# Antibody Fv designs against an Asgard group Lrp/AsnC family transcriptional regulator

Target sequence: MADKKYRAYILLRLSNVGKEWDVVDRIKELFERSLVSYGVPVYGAWDIMVEVSYTQLDQLDSIVTQIREDNILGDAIEETTTMVGARATFPWD

Starting Fv, heavy chain (HC) and light chain (LC), each numbered sequentially: VH: EVQLVESGGGLVQPGGSLRLSCATSGYLFNNIQMHWMRQAPGKGLEWVAGIYLGIDYISYADSVKGRFTISVDKSKNTLYLQMNSLRAEDTAVYYCARDNFGRGPGPLQLNVVWGQGTLVTVSS VL: DIQMTQSPSSLSASVGDRVTITCRASQDISKLLNWYQQKPGKAPKLLIYYASRLQSGVPSRFSGSGSGTDYTLTISSLQPEDFATYYCQQRDDTPRTFGAGTKVEIK

Computed backbone of the complex, before any changes:
């Protein structure tokens, strides 16, 4: 039986323009699809959005930390912010 | 280079239990994965269980779920597989493996390192 | 679960031959695919990761290619020490499924 799952969205701002897909590809390499289910470059104030599925907040914190501390990603990422889903899985999932 | 040594294999009756250990020579950083794989005699490779260190994320093959438990003792640099309710089809050489995602120190790091295996035989 | 279909199951070839082994995934695995070599009585050895990246210490006659669902391991000039069984494994998600293996026999 799986624990109740929650979602969060990590927004990333990159230090350099044009590296968005390289960052998305590295994040796919670091985490199983069950943990990080989606990543895409976006327009606007942020450059990348990543969707995370987690069961405990410590898990989410660890994922964010590992993205920021990765030896390949750390130099490319200027800033991150995390938006935590207010509730577990919504019906239109 | 990181070396992995499995132990704890042996002969056990159906329904019995064994605990496998995988001693590592490298630190168990919070950004690696450890896995158990197995290979029945004369057969192909099968993934059994995995743990992503630092995220508290553990997964099992359906064939072992509820019977096997993967765990890590970071202070001893050791991965474990507790195997309960063993069946004849669990007979295999069990390997541990470490997946670094290229995060190890130094330029000549292996991305995936396997141990040499320990034999588990489940028979009456 | 992501199924990996590996072919052929076995092949015989002569020293110097070009050998090609294929794996097909049941869904796009974004190049998250490893190739392993296993000799009798030994643990598997990583040859290729991320579909095409050669692991340090592996001879350059080994190469990998592919994307999406279709992946290939190539040995450009088969050597006597390449007599082994080869496996693909996807690492996109758990369970980290393997192909059934390809046994390479030297004529």

All structures and binding effects here were computed, not measured.

## CDR-H2 and its neighbors

The HC N30G+L53I+G54S variant was predicted to bind more tightly than the starting design. HC S54 kept the backbone hydrogen bond to target S62 and added a bond to target Q66. HC G30 lost the asparagine's backbone bond to Q66, though HC N31 gained one, and HC I53 made no lasting contact. No swap could be credited separately. This variant became the template, the best design so far and the base for subsequent swaps.

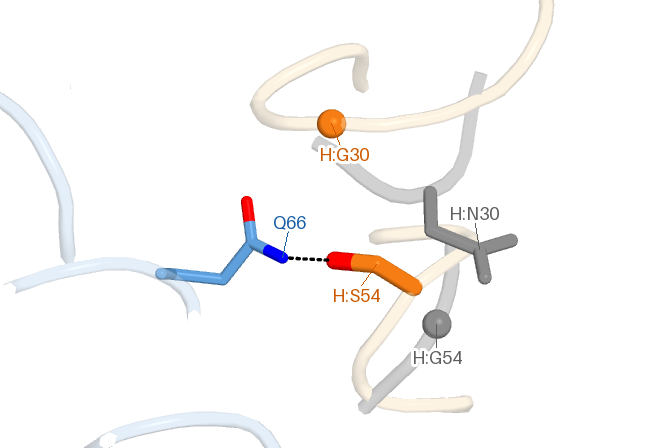
HC G54S and N30G near target Q66, with old side chains gray, new ones orange and target residues blue. These views use one predicted model apiece and draw its polar contacts as dashes; the discussion ignores those that don't recur across predictions.

Swapping in HC I55F+R103M gave a weaker predicted binder. HC I55 had nestled among target F31, L35, Q59, S62, I63 and Q66. Phenylalanine, perhaps too bulky, lost F31, I63 and Q66, while neutral HC M103 gave up the arginine's salt bridge to target E29.

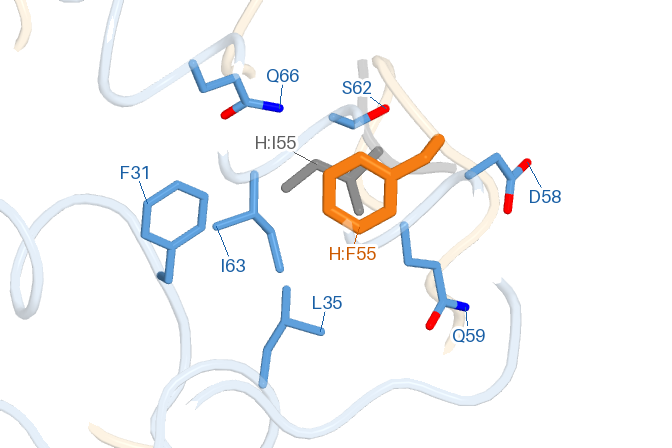
HC I55F with target F31, L35, Q59, S62, I63 and Q66.

The modeled complex suggested that HC Y52T greatly loosened binding. The tyrosine had rested against target F31 and hydrogen-bonded to the backbone of target L30. Threonine only grazed target E32, probably being too short to replace the ring.

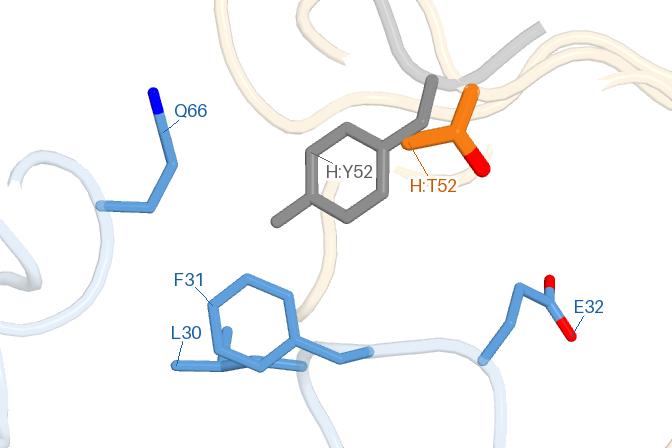
HC Y52T with target L30, F31, E32 and Q66.

## CDR-H3 and target R26

The HC D99L+L108G variant was expected to bind more tightly than the template. Neither original residue had held a steady target contact, nor did HC L99, but HC G108 formed a backbone hydrogen bond to target R26. Removing the side chain may have let the loop settle closer, although neither swap was tested alone. This became the new template.

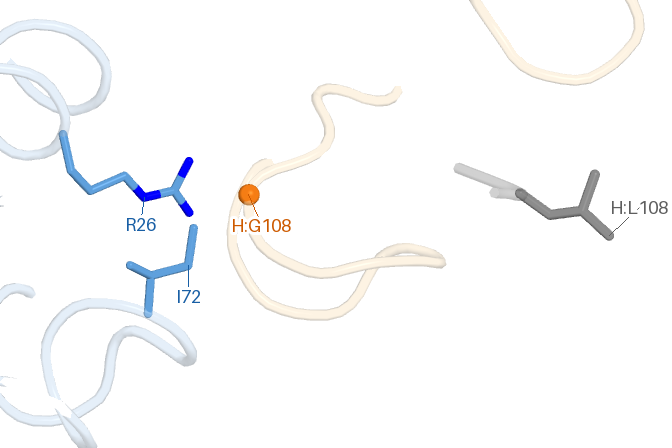
HC L108G near target R26 and I72, with the old binder overlaid on the new pose.

With HC F101K+G108N and LC S30D swapped in, the binder ended up much weaker in the prediction. HC F101 had lain against target E29 and L30; lysine kept the L30 contact and made backbone-mediated hydrogen bonds with target R26 and E29. HC N108 lost the R26 bond, and LC D30 lost serine's bond to target K28. The new polar contacts apparently did not offset the losses.

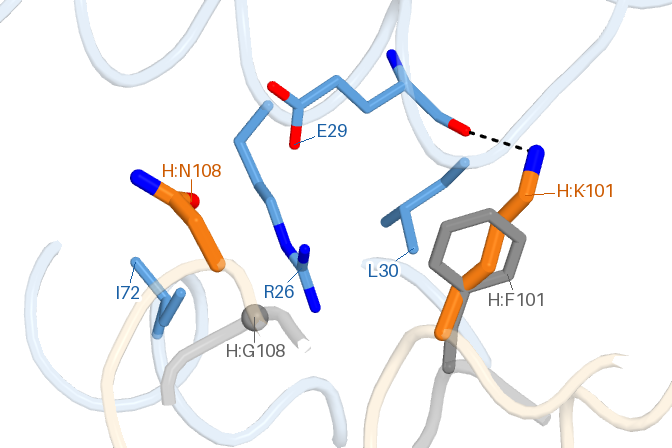
HC F101K and G108N with target R26, E29, L30 and I72.

## CDR-L3 and the target's E32–S34 loop

Modeling suggested that HC Y57H with LC Y50H+D92Q left binding about unchanged. HC H57 retained tyrosine's contacts with target S34 and L35 and added a hydrogen bond to target E32. LC Q92 traded a salt bridge with target R33 for a backbone-to-backbone bond, and LC 50 stayed marginal. Gains and losses may have balanced, and the template was kept.

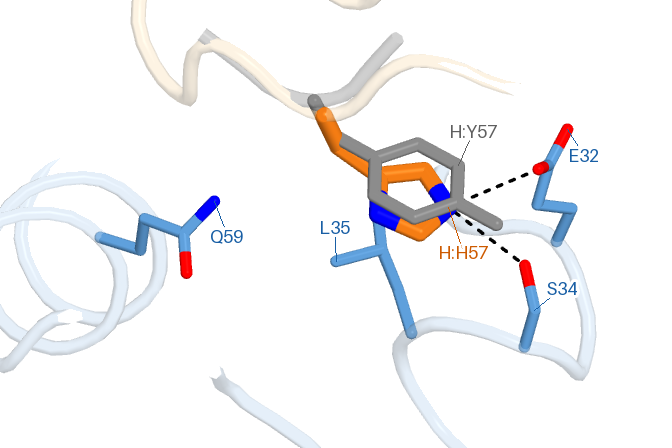
HC Y57H with target E32, S34, L35 and Q59.

The variant with HC D56N+G108S and LC D93F was predicted to bind about as tightly as the template. LC F93 leaned on target R33 as aspartate had, and HC 56 still only brushed target Q59. HC S108 lost the R26 bond, and the salt bridges from LC R91 and R96 to target E29 and E32 disappeared, suggesting that none was indispensable.

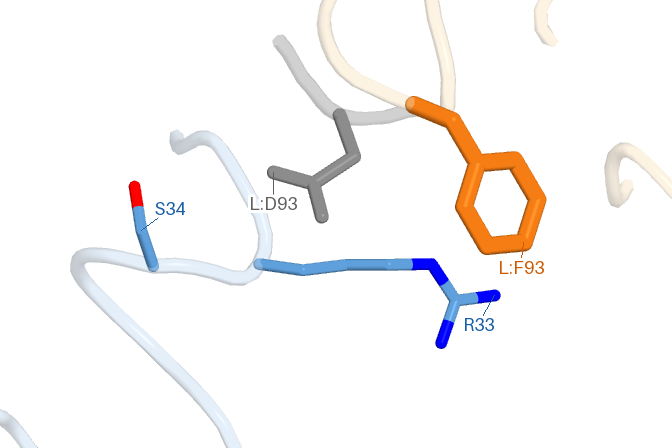
LC D93F with target R33 and S34.

Introducing HC S59T and LC D28S+T94F produced a far weaker computed binder. LC F94 pressed against target E32, which threonine had hardly reached, while the other swapped positions remained peripheral. HC I55 lost target L35 and HC Y57 lost its bond to target S34, so the large ring may have displaced its neighbors.

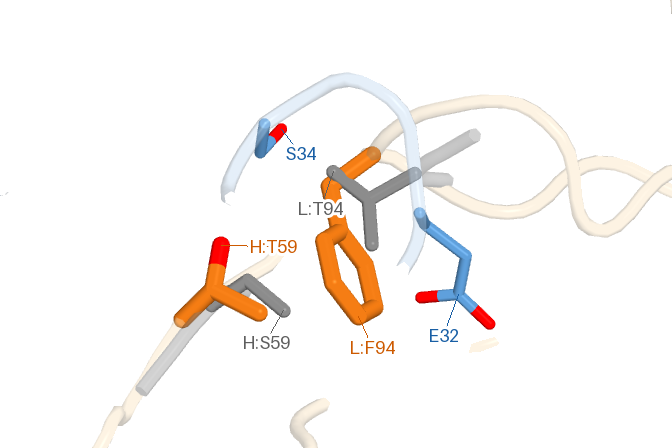
LC T94F and HC S59T with target E32 and S34.

In the modeled complex, LC D93N made little difference to binding. Asparagine lay against target R33 just as aspartate had, so this contact seemed not to need a negative charge.

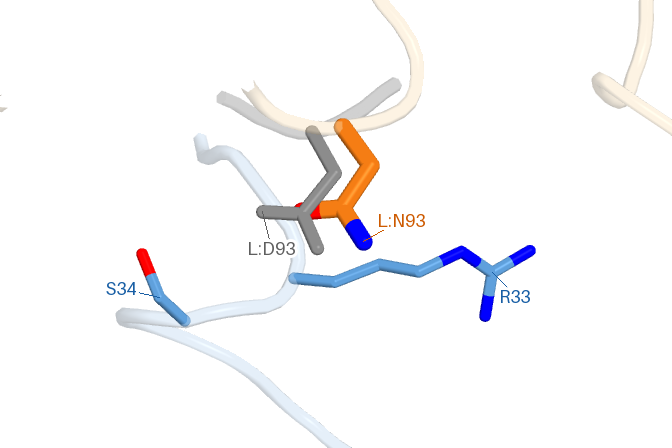
LC D93N with target R33 and S34.

## The CDR-H2 pocket and the light-chain edge

The HC Y52G plus LC T94I variant was expected to bind far less tightly than the template. Glycine gave up the tyrosine's packing with target F31, E32 and L35 and its bond to the E32 backbone. LC I94, like threonine, scarcely met E32. The missing ring was the likelier cause, given the threonine result at HC 52.

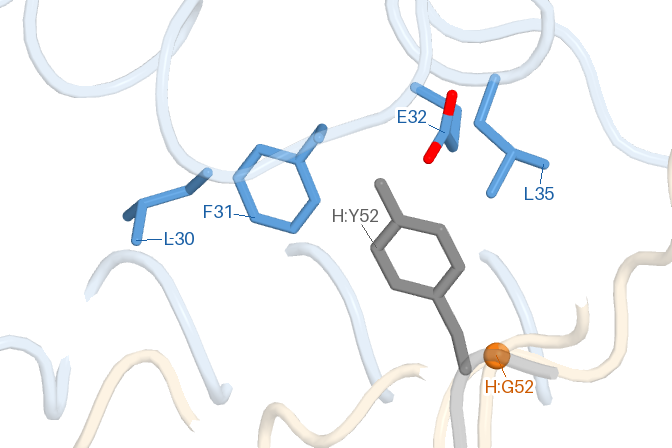
HC Y52G with target L30, F31, E32 and L35.

Swapping in HC I55T and LC S30T left a much weaker predicted binder. LC T30 preserved serine's contacts with target K28, but HC T55 kept only target L35 from isoleucine's pocket. The smaller, more polar side chain probably left that space underfilled.

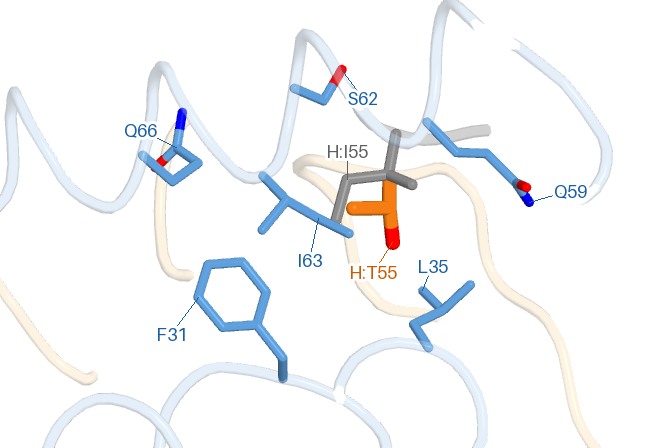
HC I55T with target F31, L35, Q59, S62, I63 and Q66.

The modeled complex indicated that LC T94A tightened binding. Alanine, like threonine, only skimmed target E32, but neighboring LC D93 gained packing and hydrogen bonds with target S34, while HC Y57 lost its S34 bond. The smaller side chain may have let CDR-L3 sit closer. This variant became the template.

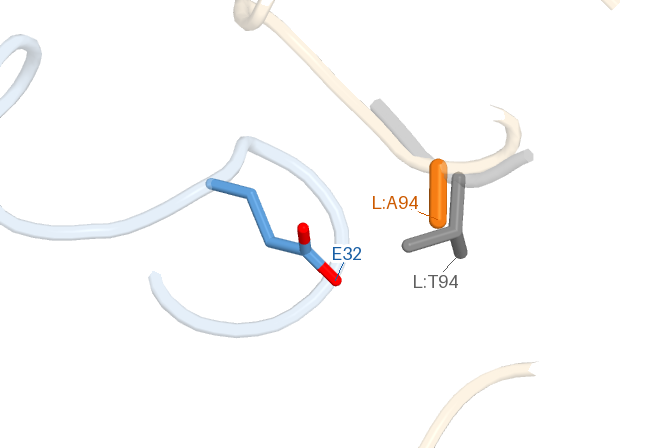
LC T94A beside target E32.

Taken alone, HC I55N was predicted to bind less tightly than the template. Asparagine touched target I63 and hydrogen-bonded to target Q66 and, through backbone, Q59, but lost target F31, L35 and S62. Polar bonds seemed an incomplete substitute for nonpolar packing.

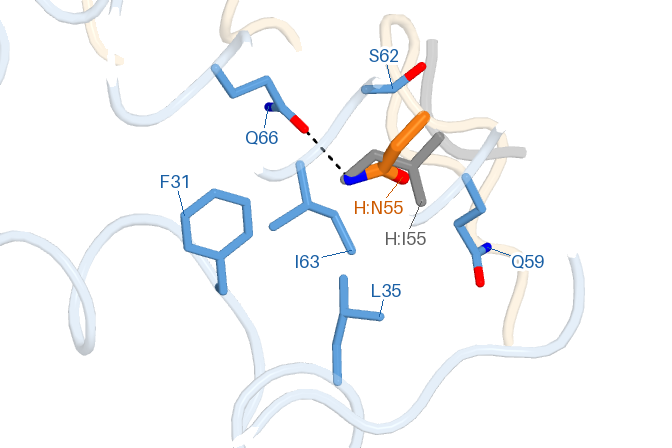
HC I55N with target F31, L35, Q59, S62, I63 and Q66.

With HC G30Q+I55V, the computed binder ended up far weaker. Valine, a carbon shorter than isoleucine, held only target S62 and I63, and HC Q30 lost glycine's backbone bond to target Q66. Either change could have contributed.

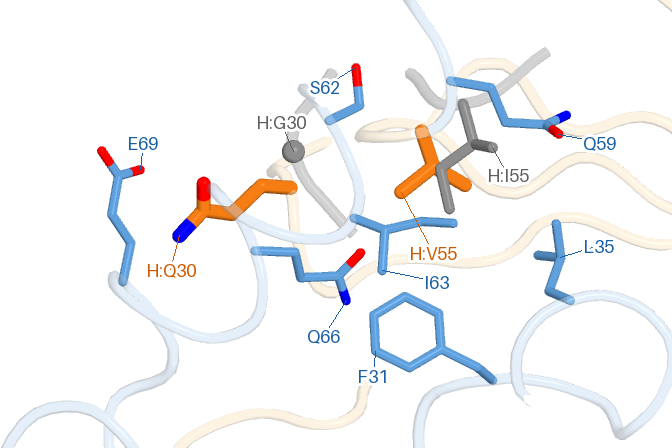
HC I55V and G30Q with target F31, L35, Q59, S62, I63, Q66 and E69.

Modeling suggested that HC Y52N sharply loosened binding. Asparagine hydrogen-bonded to the target L30 backbone but lost the ring's contacts with target F31, E32 and L35. HC I55 also lost target Q59 and Q66, hinting that the tyrosine helped seat the loop.

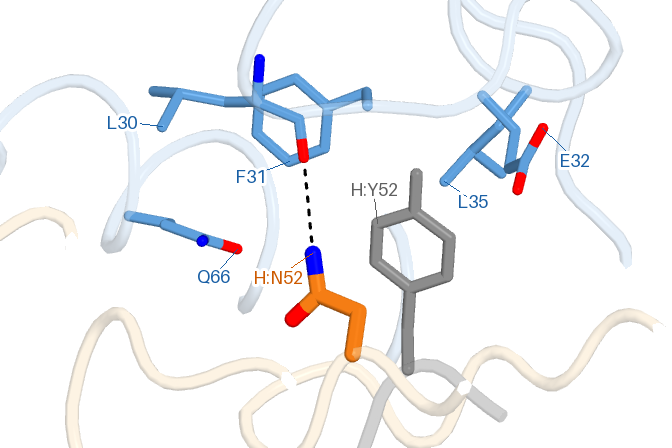
HC Y52N with target L30, F31, E32, L35 and Q66.

The variant with HC I55A+F101I and LC R53W was expected to bind much less tightly than the template. Alanine all but emptied the HC 55 pocket, HC I101 kept target L30 but lost E29, and LC W53 gave up arginine's salt bridge to target E29. Their separate costs could not be resolved.

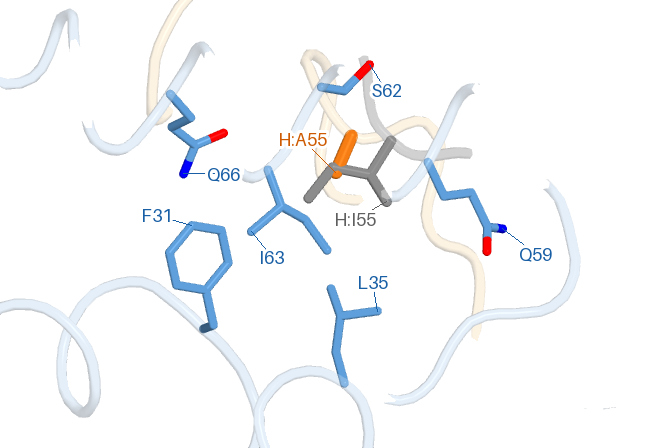
HC I55A with target F31, L35, Q59, S62, I63 and Q66.

Swapping in LC S30L+D92Q gave predicted binding much like the template's. LC L30 lost the hydrogen bond to target K28. LC Q92 lost the salt bridge to target R33 but lay against it and kept the backbone-to-backbone bond, suggesting tolerance at both positions.

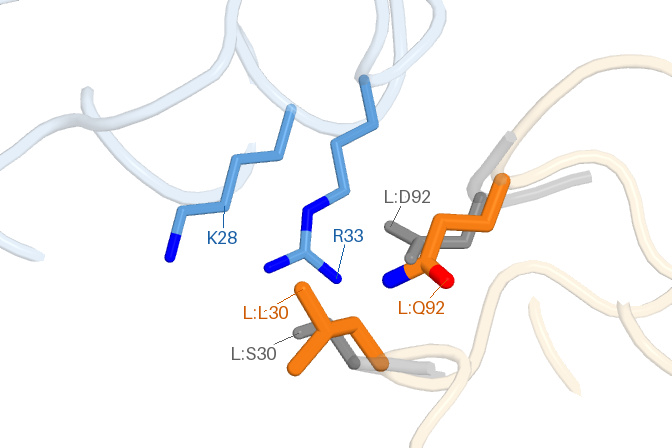
LC D92Q and S30L with target K28 and R33.

## What the predictions favored

The best design carried HC N30G+L53I+G54S+D99L+L108G and LC T94A. It was predicted to bind far better than the starting Fv, with a confidently modeled interface.

Final sequence: VH: EVQLVESGGGLVQPGGSLRLSCATSGYLFGNIQMHWMRQAPGKGLEWVAGIYISIDYISYADSVKGRFTISVDKSKNTLYLQMNSLRAEDTAVYYCARLNFGRGPGPGQLNVVWGQGTLVTVSS VL: DIQMTQSPSSLSASVGDRVTITCRASQDISKLLNWYQQKPGKAPKLLIYYASRLQSGVPSRFSGSGSGTDYTLTISSLQPEDFATYYCQQRDDAPRTFGAGTKVEIK

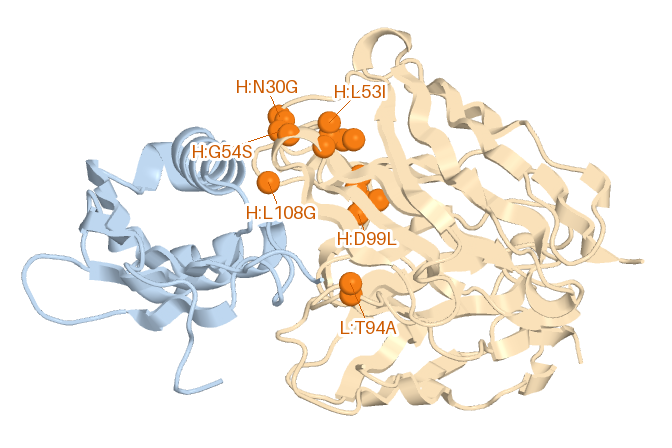
The final complex, with the target pale blue, the binder pale orange and side chains that differ from the start as orange spheres.

Above all, the predictions favored shape-matched packing from CDR-H2: tyrosine at HC 52 against target F31, E32 and L35, and isoleucine at HC 55 among target F31, L35, Q59, S62, I63 and Q66. Every variant that replaced either fared worse, even when it formed new hydrogen bonds.

The best design also kept HC F101 over target E29 and L30, LC R53 and R91 paired with target E29, and LC R96 paired with target E32, though none was tested alone. A small side chain was favored at LC 94. Glycines at HC 30 and 108 and serine at HC 54 arrived in favorable combinations, so their individual value remained uncertain. LC 30, 92 and 93 tolerated varied side chains, and target R33 did not appear to require an acidic partner.

The predictions argued against removing the HC 52 ring, changing the size or polarity of HC 55 and, less certainly, adding bulk at LC 94.